How does a small binder grip a surface where charges and hydroxyl groups alternate with small hydrophobic patches? Polar groups that lose their water need new partners, while short side chains offer little to pack against. This is the problem posed by a patch of helices and loops on our target, a RidA family protein from Actinomycetes. All structures and outcomes here are computed by a structural model, so they are plausible but unmeasured.

The target sequence is: MAGNDEAVTPPPAPAYRRINDLVLLSGQVGVDALWRVVGPDFEDEARQVFRNIATTLAEVDCTLADAVFVRTYLSDFAYFAAFNDVWRAVFGDSPPARTTVQAGLHPPFRIECEVVAAVPPGAAGSPGR

The starting binder, a nanobody, is: QVQLQESGGGLVQAGGSLRLSCAVSGITISNYDMYWYRQAPGKQRELVAIIFKDGITKYADSAKGRFTISRDNTKNTVYLQMDNLKPEDTAVYYCNADSGSEKYWGQGTQVTVSS

Folding the sequences together gives this model.
Amino acid sequence: MAGNDEAVTPPPAPAYRRINDLVLLSGQVGVDALWRVVGPDFEDEARQVFRNIATTLAEVDCTLADAVFVRTYLSDFAYFAAFNDVWRAVFGDSPPARTTVQAGLHPPFRIECEVVAAVPPGAAGSPGR
Amino acid sequence: QVQLQESGGGLVQAGGSLRLSCAVSGITISNYDMYWYRQAPGKQRELVAIIFKDGITKYADSAKGRFTISRDNTKNTVYLQMDNLKPEDTAVYYCNADSGSEKYWGQGTQVTVSS
Repeated sequence: MAGNDEAVTPPPAPAYRRINDLVLLSGQVGVDALWRVVGPDFEDEARQVFRNIATTLAEVDCTLADAVFVRTYLSDFAYFAAFNDVWRAVFGDSPPARTTVQAGLHPPFRIECEVVAAVPPGAAGSPGR
Repeated sequence: QVQLQESGGGLVQAGGSLRLSCAVSGITISNYDMYWYRQAPGKQRELVAIIFKDGITKYADSAKGRFTISRDNTKNTVYLQMDNLKPEDTAVYYCNADSGSEKYWGQGTQVTVSS
């Protein structure tokens, strides 16, 4: 069962680092506020990954619309079609650039995403770079 | 043309409550993640709350337990209920809509909390 009630230990890393107009997120996984993997369906875990990305981006005045590159690691390419369904629902018709690979993920994760976002200049009420 | 119009701001005593509204035209908010941000004078804009397309909510630590974000898709409107207000909540509050590929900002509404 993919979703479980066992909490995962957070990694010893910041949520993001910023350099100039780029924001690089640490790998994002599909955990809830208690650091439990959201499930049981893969799609629920994947949607949670993107909610966590959106939450982290919001800390730097960015949204999913500011994502420019997403590298996705899947534990099994059997999830590829389901991932694409979630991807389309999240990004619609103008998605960021992407790479998707299969990789050994720290159990129990089935998906992890690296995200690069670009900070837009002159957002309403936002300082520039 | 997409428009996000915040309202419901004003002057309130500490401990009081306000309800902000963000009326949206030109898009259907059911397809958007909706945000409230705020910006106090001389400070960077900061997240207050998110309500995702699927109804999941997330709050900044400063808002947890006092503020509630909600949406009414039939009225194409997002709300922020703010309770137990403090002087440090004084700011211009902005709503934002994000589809994953498009985003839009409102013009903001002023909230002032007197001690």

Numbering runs sequentially along each chain, with no antibody scheme. Each step edits binder residues in the best design so far, and its edits are discarded unless they improve on that design.

Is I56->V + K58->R good or bad for binding? In the binder's CDR2 loop, I56 rests against target R51 and K58 against target T55. Very bad, the model predicts, and it finds no reliable pose. Valine is one carbon smaller and may cover R51 less well, but the two edits cannot be separated here.

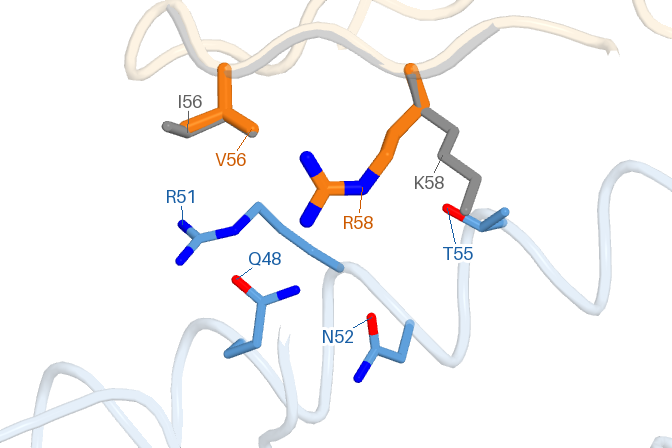
I56->V and K58->R overlaid on the earlier pose near target Q48, R51, N52 and T55, with old side chains gray, new ones orange and target residues blue. Here and below, any dashes link polar atoms that lie close in one sampled model; a bond that most other predictions lack is treated as absent in the text.

Does Y35->W + G100->V + K103->E strengthen or weaken the complex? Y35 in CDR1 lies against target A58 and T63. In CDR3, G100 grazes target L64, A65, V90 and F91, while K103 forms a salt bridge with target D66. The modelled complex weakens greatly, and its arrangement becomes uncertain. One plausible cause is glutamate repelling D66.

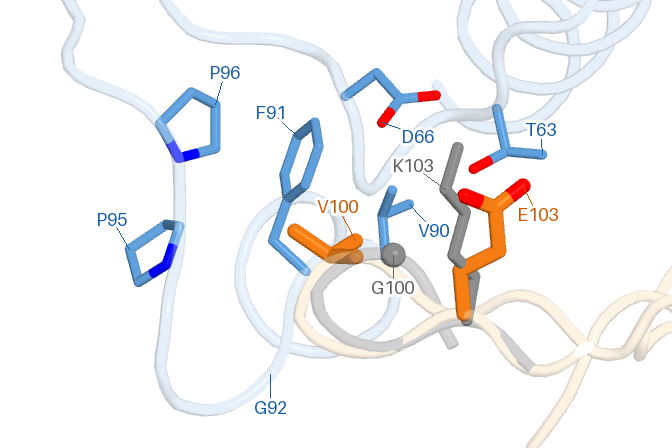
K103->E and G100->V overlaid on the earlier pose near target T63, D66, V90 and F91.

What affinity change should we expect from D98->H + S101->N? In CDR3, D98 hydrogen bonds to target T63 and the backbone of A65, and S101 touches target S94. A large decrease is predicted, with no dependable contacts. A bulky histidine probably cannot reproduce the hydrogen bonds of a compact carboxylate, though asparagine may share the blame.

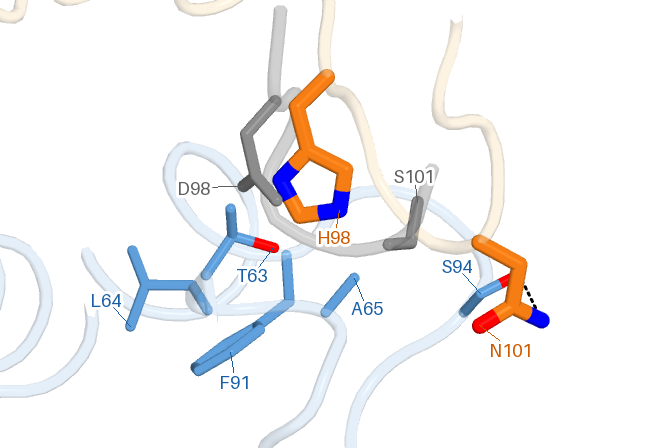
D98->H and S101->N near target T63, A65, F91 and S94.

Is Y35->W + G100->L + S101->R helpful or harmful? Y35 meets target A58 and T63, G100 lies near target V90 and F91, and S101 meets target S94. It is predicted to be very harmful, leaving the binder without a clear position. All three residues grow, so crowding is a reasonable guess.

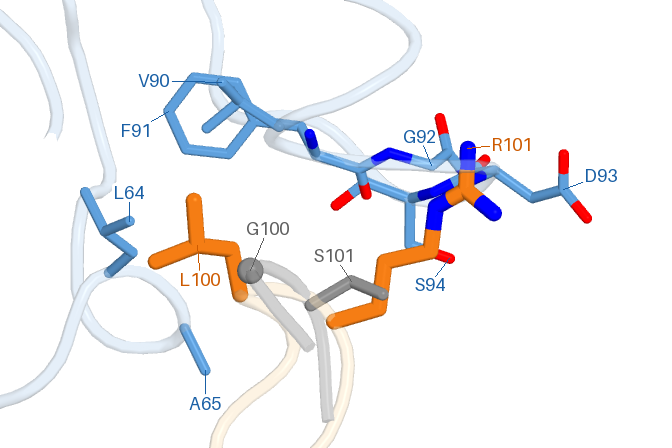
G100->L and S101->R overlaid on the earlier pose near target L64, V90, F91 and S94.

Does Y35->L + N96->L + E102->D tighten or loosen the complex? Y35 leans on target A58 and T63, while N96 and E102 in CDR3 only brush target T63 and A65, respectively. The predicted complex loosens severely and has no settled geometry. Losing the broad tyrosine ring may matter most, since it makes the firmest contact of the three.

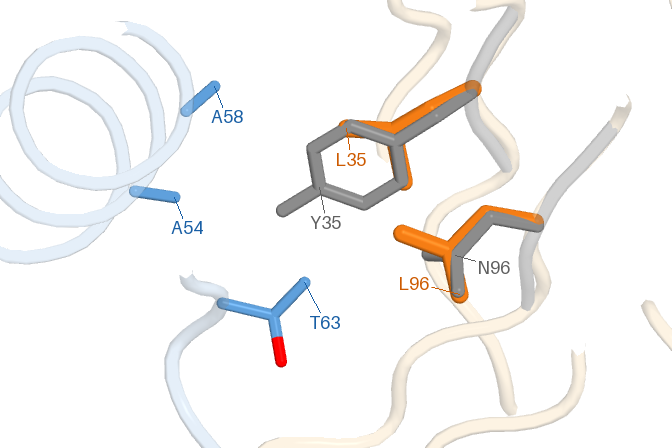
Y35->L and N96->L overlaid on the earlier pose near target A54, A58 and T63.

What happens to affinity with F52->E + K103->V? F52 in CDR2 covers target R51 and A54, and K103 lies along target T63 and A65 while pairing with D66. Computed affinity falls sharply, and no trustworthy pose remains. An aromatic contact and a salt bridge go at once, and either loss might suffice.

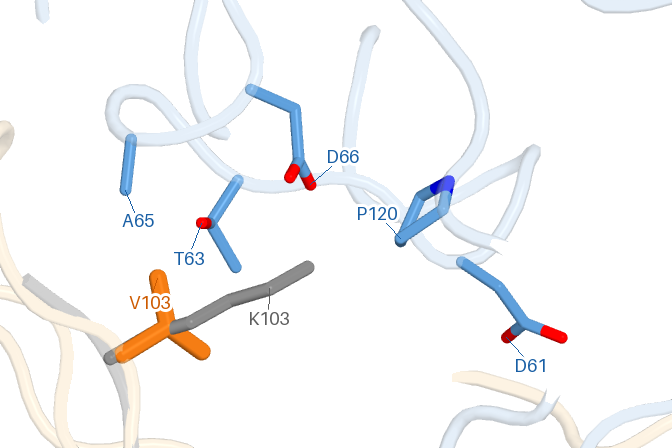
K103->V overlaid on the earlier pose near target T63, A65 and D66.

Is D33->N + K58->R good or bad for binding? D33 in CDR1 just reaches target L64, and K58 sits against target T55. Good, by prediction, and this becomes the best design so far. N33 still only grazes L64, while R58 hydrogen bonds to target N52 and T55, despite approaching the positive charge of target R51. Arginine's extra hydrogen bond donors may outweigh that repulsion, but removing the charge at position 33 could also help. Since R58 is acceptable here, suspicion for the first step shifts toward valine.

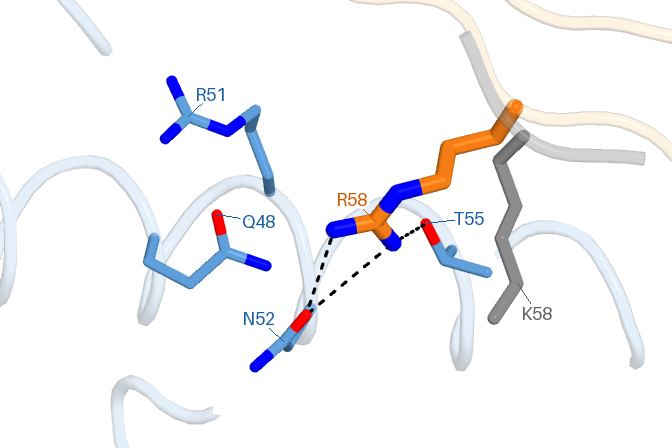
K58->R near target Q48, R51, N52 and T55.

With N33 and R58 in place, does F52->Y + K103->W strengthen or weaken the complex? F52 contacts target R51 and A54, and K103 pairs with target D66. The model weakens it drastically and cannot place the binder with confidence. Tyrosine preserves the ring, which points toward the lost salt bridge or tryptophan's bulk, although the added hydroxyl is not cleared.

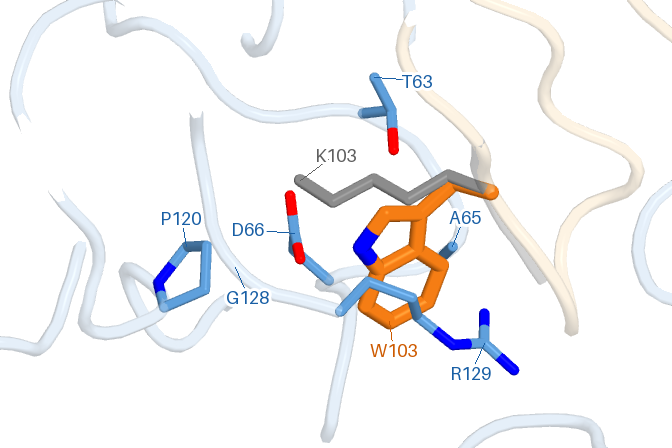
K103->W overlaid on the earlier pose near target T63, A65, D66 and P120.

What is the expected affinity change for I50->T + E102->D? I50 in CDR2 now makes only light contact with target T55 and A58, as E102 does with target A65. A steep decrease is expected, with no convincing pose. Such faint contacts do not explain the result.

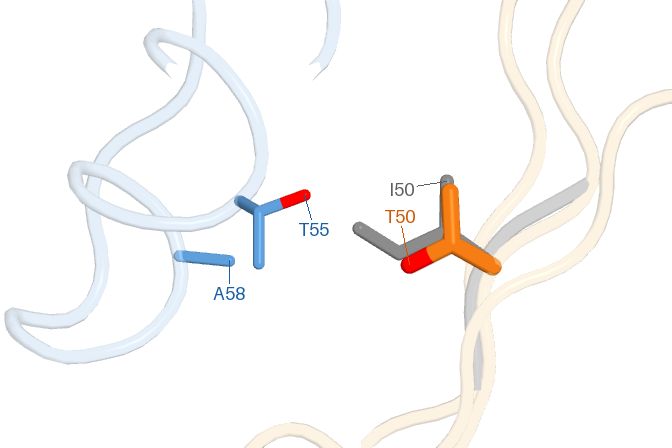
I50->T overlaid on the earlier pose near target T55 and A58.

Is Y35->N + R58->W + G100->M favorable or unfavorable? Y35 presses on target T63, R58 hydrogen bonds to target N52 and T55, and G100 skims target L64, A65, V90 and F91. The prediction is strongly unfavorable, and the interface is no longer well defined. Lost ring packing, lost hydrogen bonds and bulk in place of glycine are all possible causes.

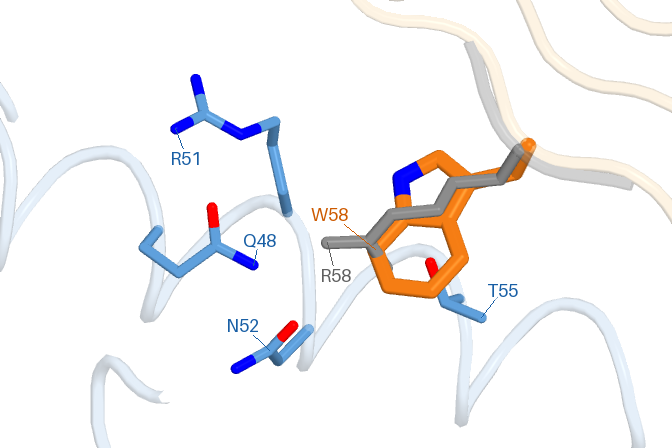
R58->W overlaid on the earlier pose near target Q48, R51, N52 and T55.

Does F52->E alone strengthen or weaken the complex? The phenylalanine ring lies against target R51 and A54. The edit greatly weakens predicted binding, leaving no reliable arrangement. Glutamate might seem a natural partner for arginine, but this spot apparently needs a nonpolar surface against the arginine side chain and the alanine methyl group.

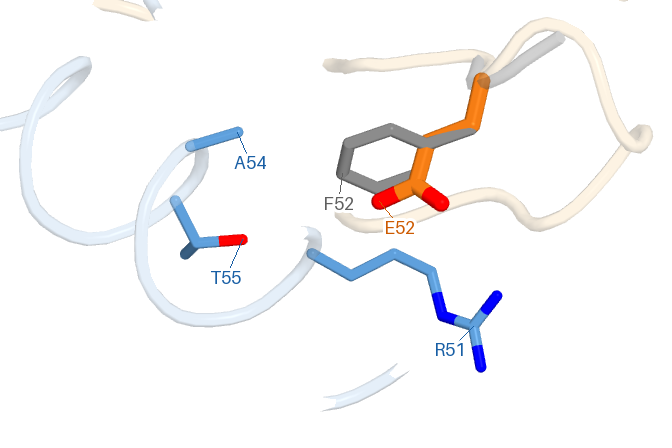
F52->E overlaid on the earlier pose near target R51, A54 and T55.

How should affinity respond to K53->H + S101->G? K53 in CDR2 hydrogen bonds to the target backbone at A89 and V90, while S101 bonds to it at F91 and touches S94. Modelled affinity drops a long way, and the pose becomes doubtful. Histidine probably lacks lysine's reach, and glycine gives up a hydroxyl while making the loop more flexible.

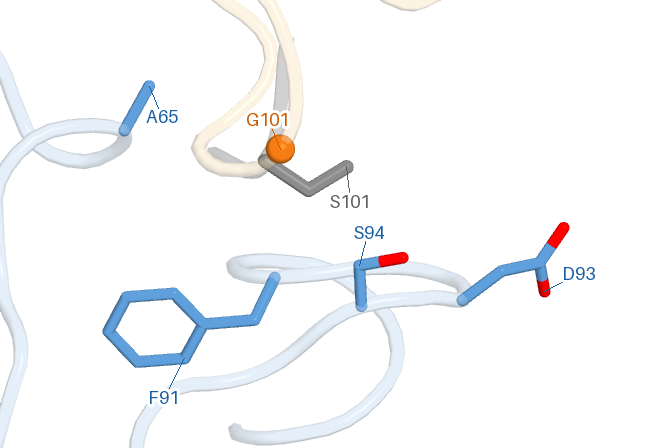
S101->G overlaid on the earlier pose near target A65, F91, D93 and S94.

Is Y35->H + D54->A good or bad for binding? Y35 touches target T63, and D54 in CDR2 forms a salt bridge with target R51. Very bad, in the computed result, with no clear binding geometry. Alanine cannot balance R51, which may be especially costly with binder R58 nearby, and the smaller ring at position 35 could add to the loss.

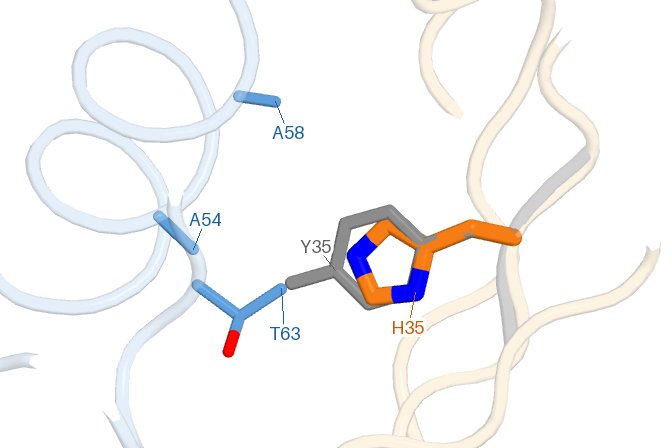
Y35->H overlaid on the earlier pose near target A54, A58 and T63.

Does F52->I + E102->G tighten or loosen the complex? F52 covers target R51 and A54, whereas E102 hardly meets target A65. The complex is predicted to be much looser, its pose unresolved. Perhaps a branched hydrophobe cannot replace a flat ring, or perhaps glycine unsettles CDR3.

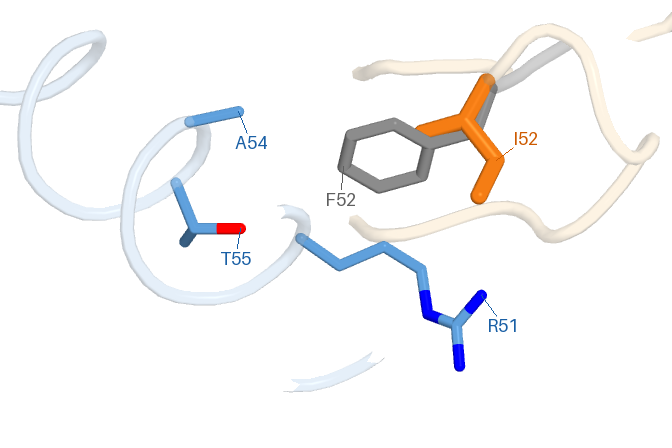
F52->I overlaid on the earlier pose near target R51, A54 and T55.

What affinity change follows F52->D + R58->L? Both face one target helix, F52 at R51 and A54, and R58 at N52 and T55. We get a large predicted decrease and no credible pose. Aspartate likely fails as glutamate does at position 52, and leucine's side chain cannot supply arginine's hydrogen bonds.

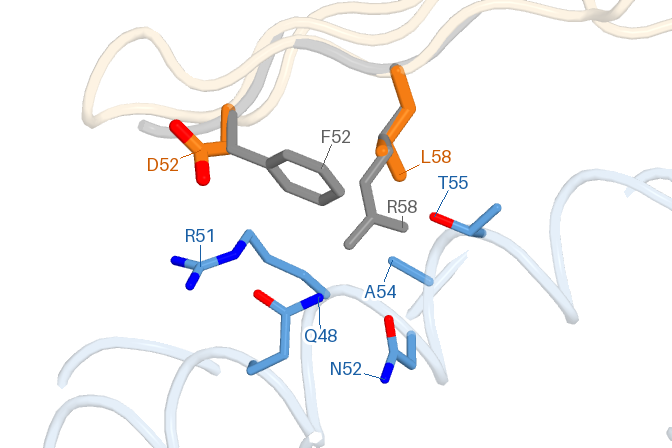
R58->L and F52->D overlaid on the earlier pose near target R51, N52, A54 and T55.

Is R58->Y + D98->G + S99->V helpful or harmful? R58 bonds to target N52 and T55, D98 bonds to target T63 and A65, and S99 in CDR3 brushes target V90 and F91. Very harmful, the model suggests, and the binder's placement is uncertain. Disturbing hydrogen bonds in two loops at once is a likely reason.

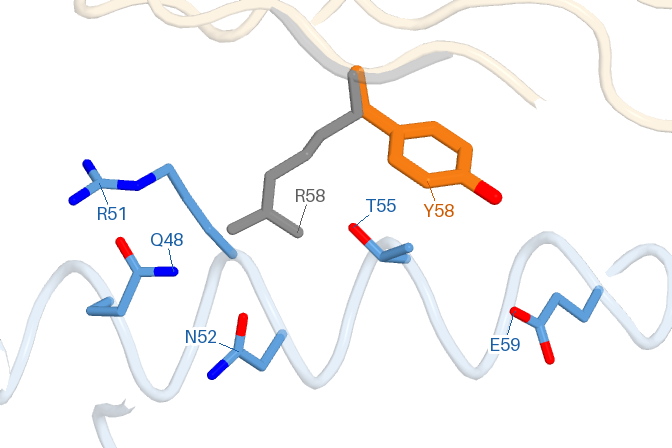
R58->Y overlaid on the earlier pose near target R51, N52, T55 and E59.

Does I56->F strengthen or weaken the complex? I56 rests against target R51. The edit strengthens the predicted complex, and F56 joins N33 and R58 in the best design so far. The new ring contacts the same R51. A broad aromatic face probably suits arginine's flat, positive end better than isoleucine does, which also fits the poor showing of the variant carrying the smaller valine.

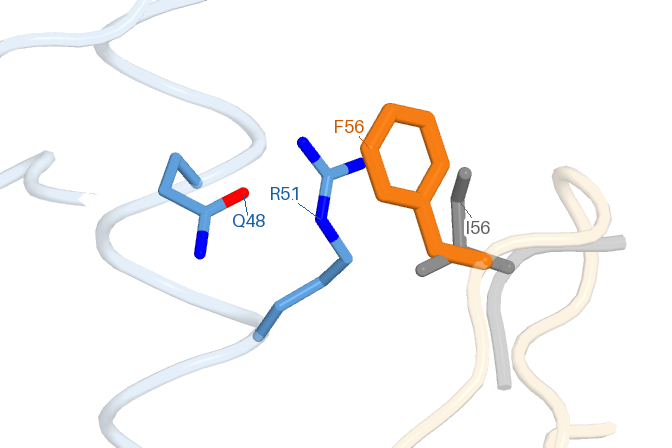
I56->F near target Q48 and R51.

What is the expected affinity change for Y32->N + N96->Q + S99->N? Y32 in CDR1 has no lasting target contact, N96 grazes target T63, and S99 grazes target V90 and F91. An increase is expected, and all three edits are kept. The new residues touch the target as little as the old ones, but binder S101 gains a hydrogen bond to the backbone of target S94. CDR3 may settle a little differently, though no single edit can take the credit.

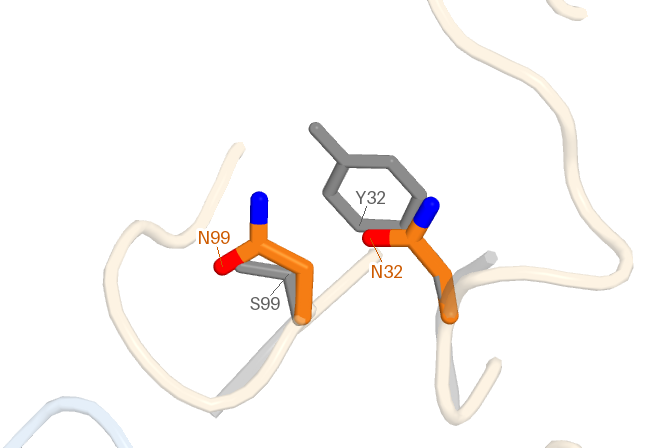
S99->N and Y32->N, with no target residue close enough to be drawn.

That design is the best overall and is predicted to be far better than the start. It carries Y32->N + D33->N + I56->F + K58->R + N96->Q + S99->N.

Its sequence is: QVQLQESGGGLVQAGGSLRLSCAVSGITISNNNMYWYRQAPGKQRELVAIIFKDGFTRYADSAKGRFTISRDNTKNTVYLQMDNLKPEDTAVYYCQADNGSEKYWGQGTQVTVSS

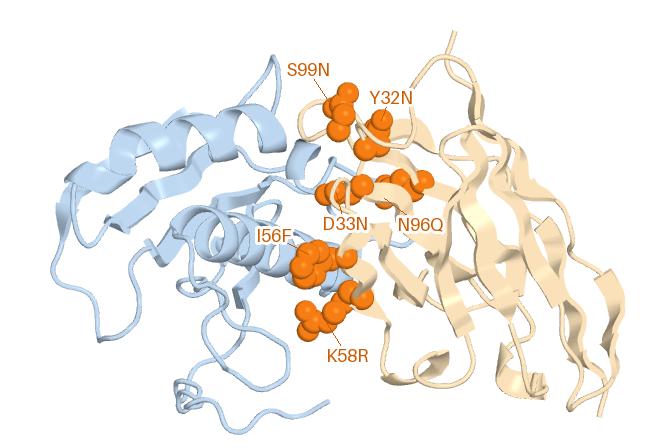
The whole final complex, with the target pale blue, the binder pale orange and side chains that differ from the start as orange spheres.

So what does this target want from a binder? Around target R51, the predictions favor aromatic rings at binder positions 52 and 56, beside the salt bridge from D54. Those two rings have the clearest support, since each position is tested alone. Binder R58 is a suitable neighbor for target T55, although the final model shows packing there without the earlier hydrogen bonds.

Elsewhere the evidence comes from combined edits. It favors keeping binder Y35 against target T63, D98 bonded to target T63 and A65, and K103 paired with target D66. The target backbone from A89 to S94 appears to suit the long donor K53 and the small, polar S101 of the binder. Framework residues R45 and L47 also meet target D61 and A58, but remain untested.

The predictions argue against an acid at binder position 52 and, less directly, against breaking salt bridges, replacing Y35 or adding bulk at G100. They favor preserving the polar network while giving target R51 more aromatic surface to lie against.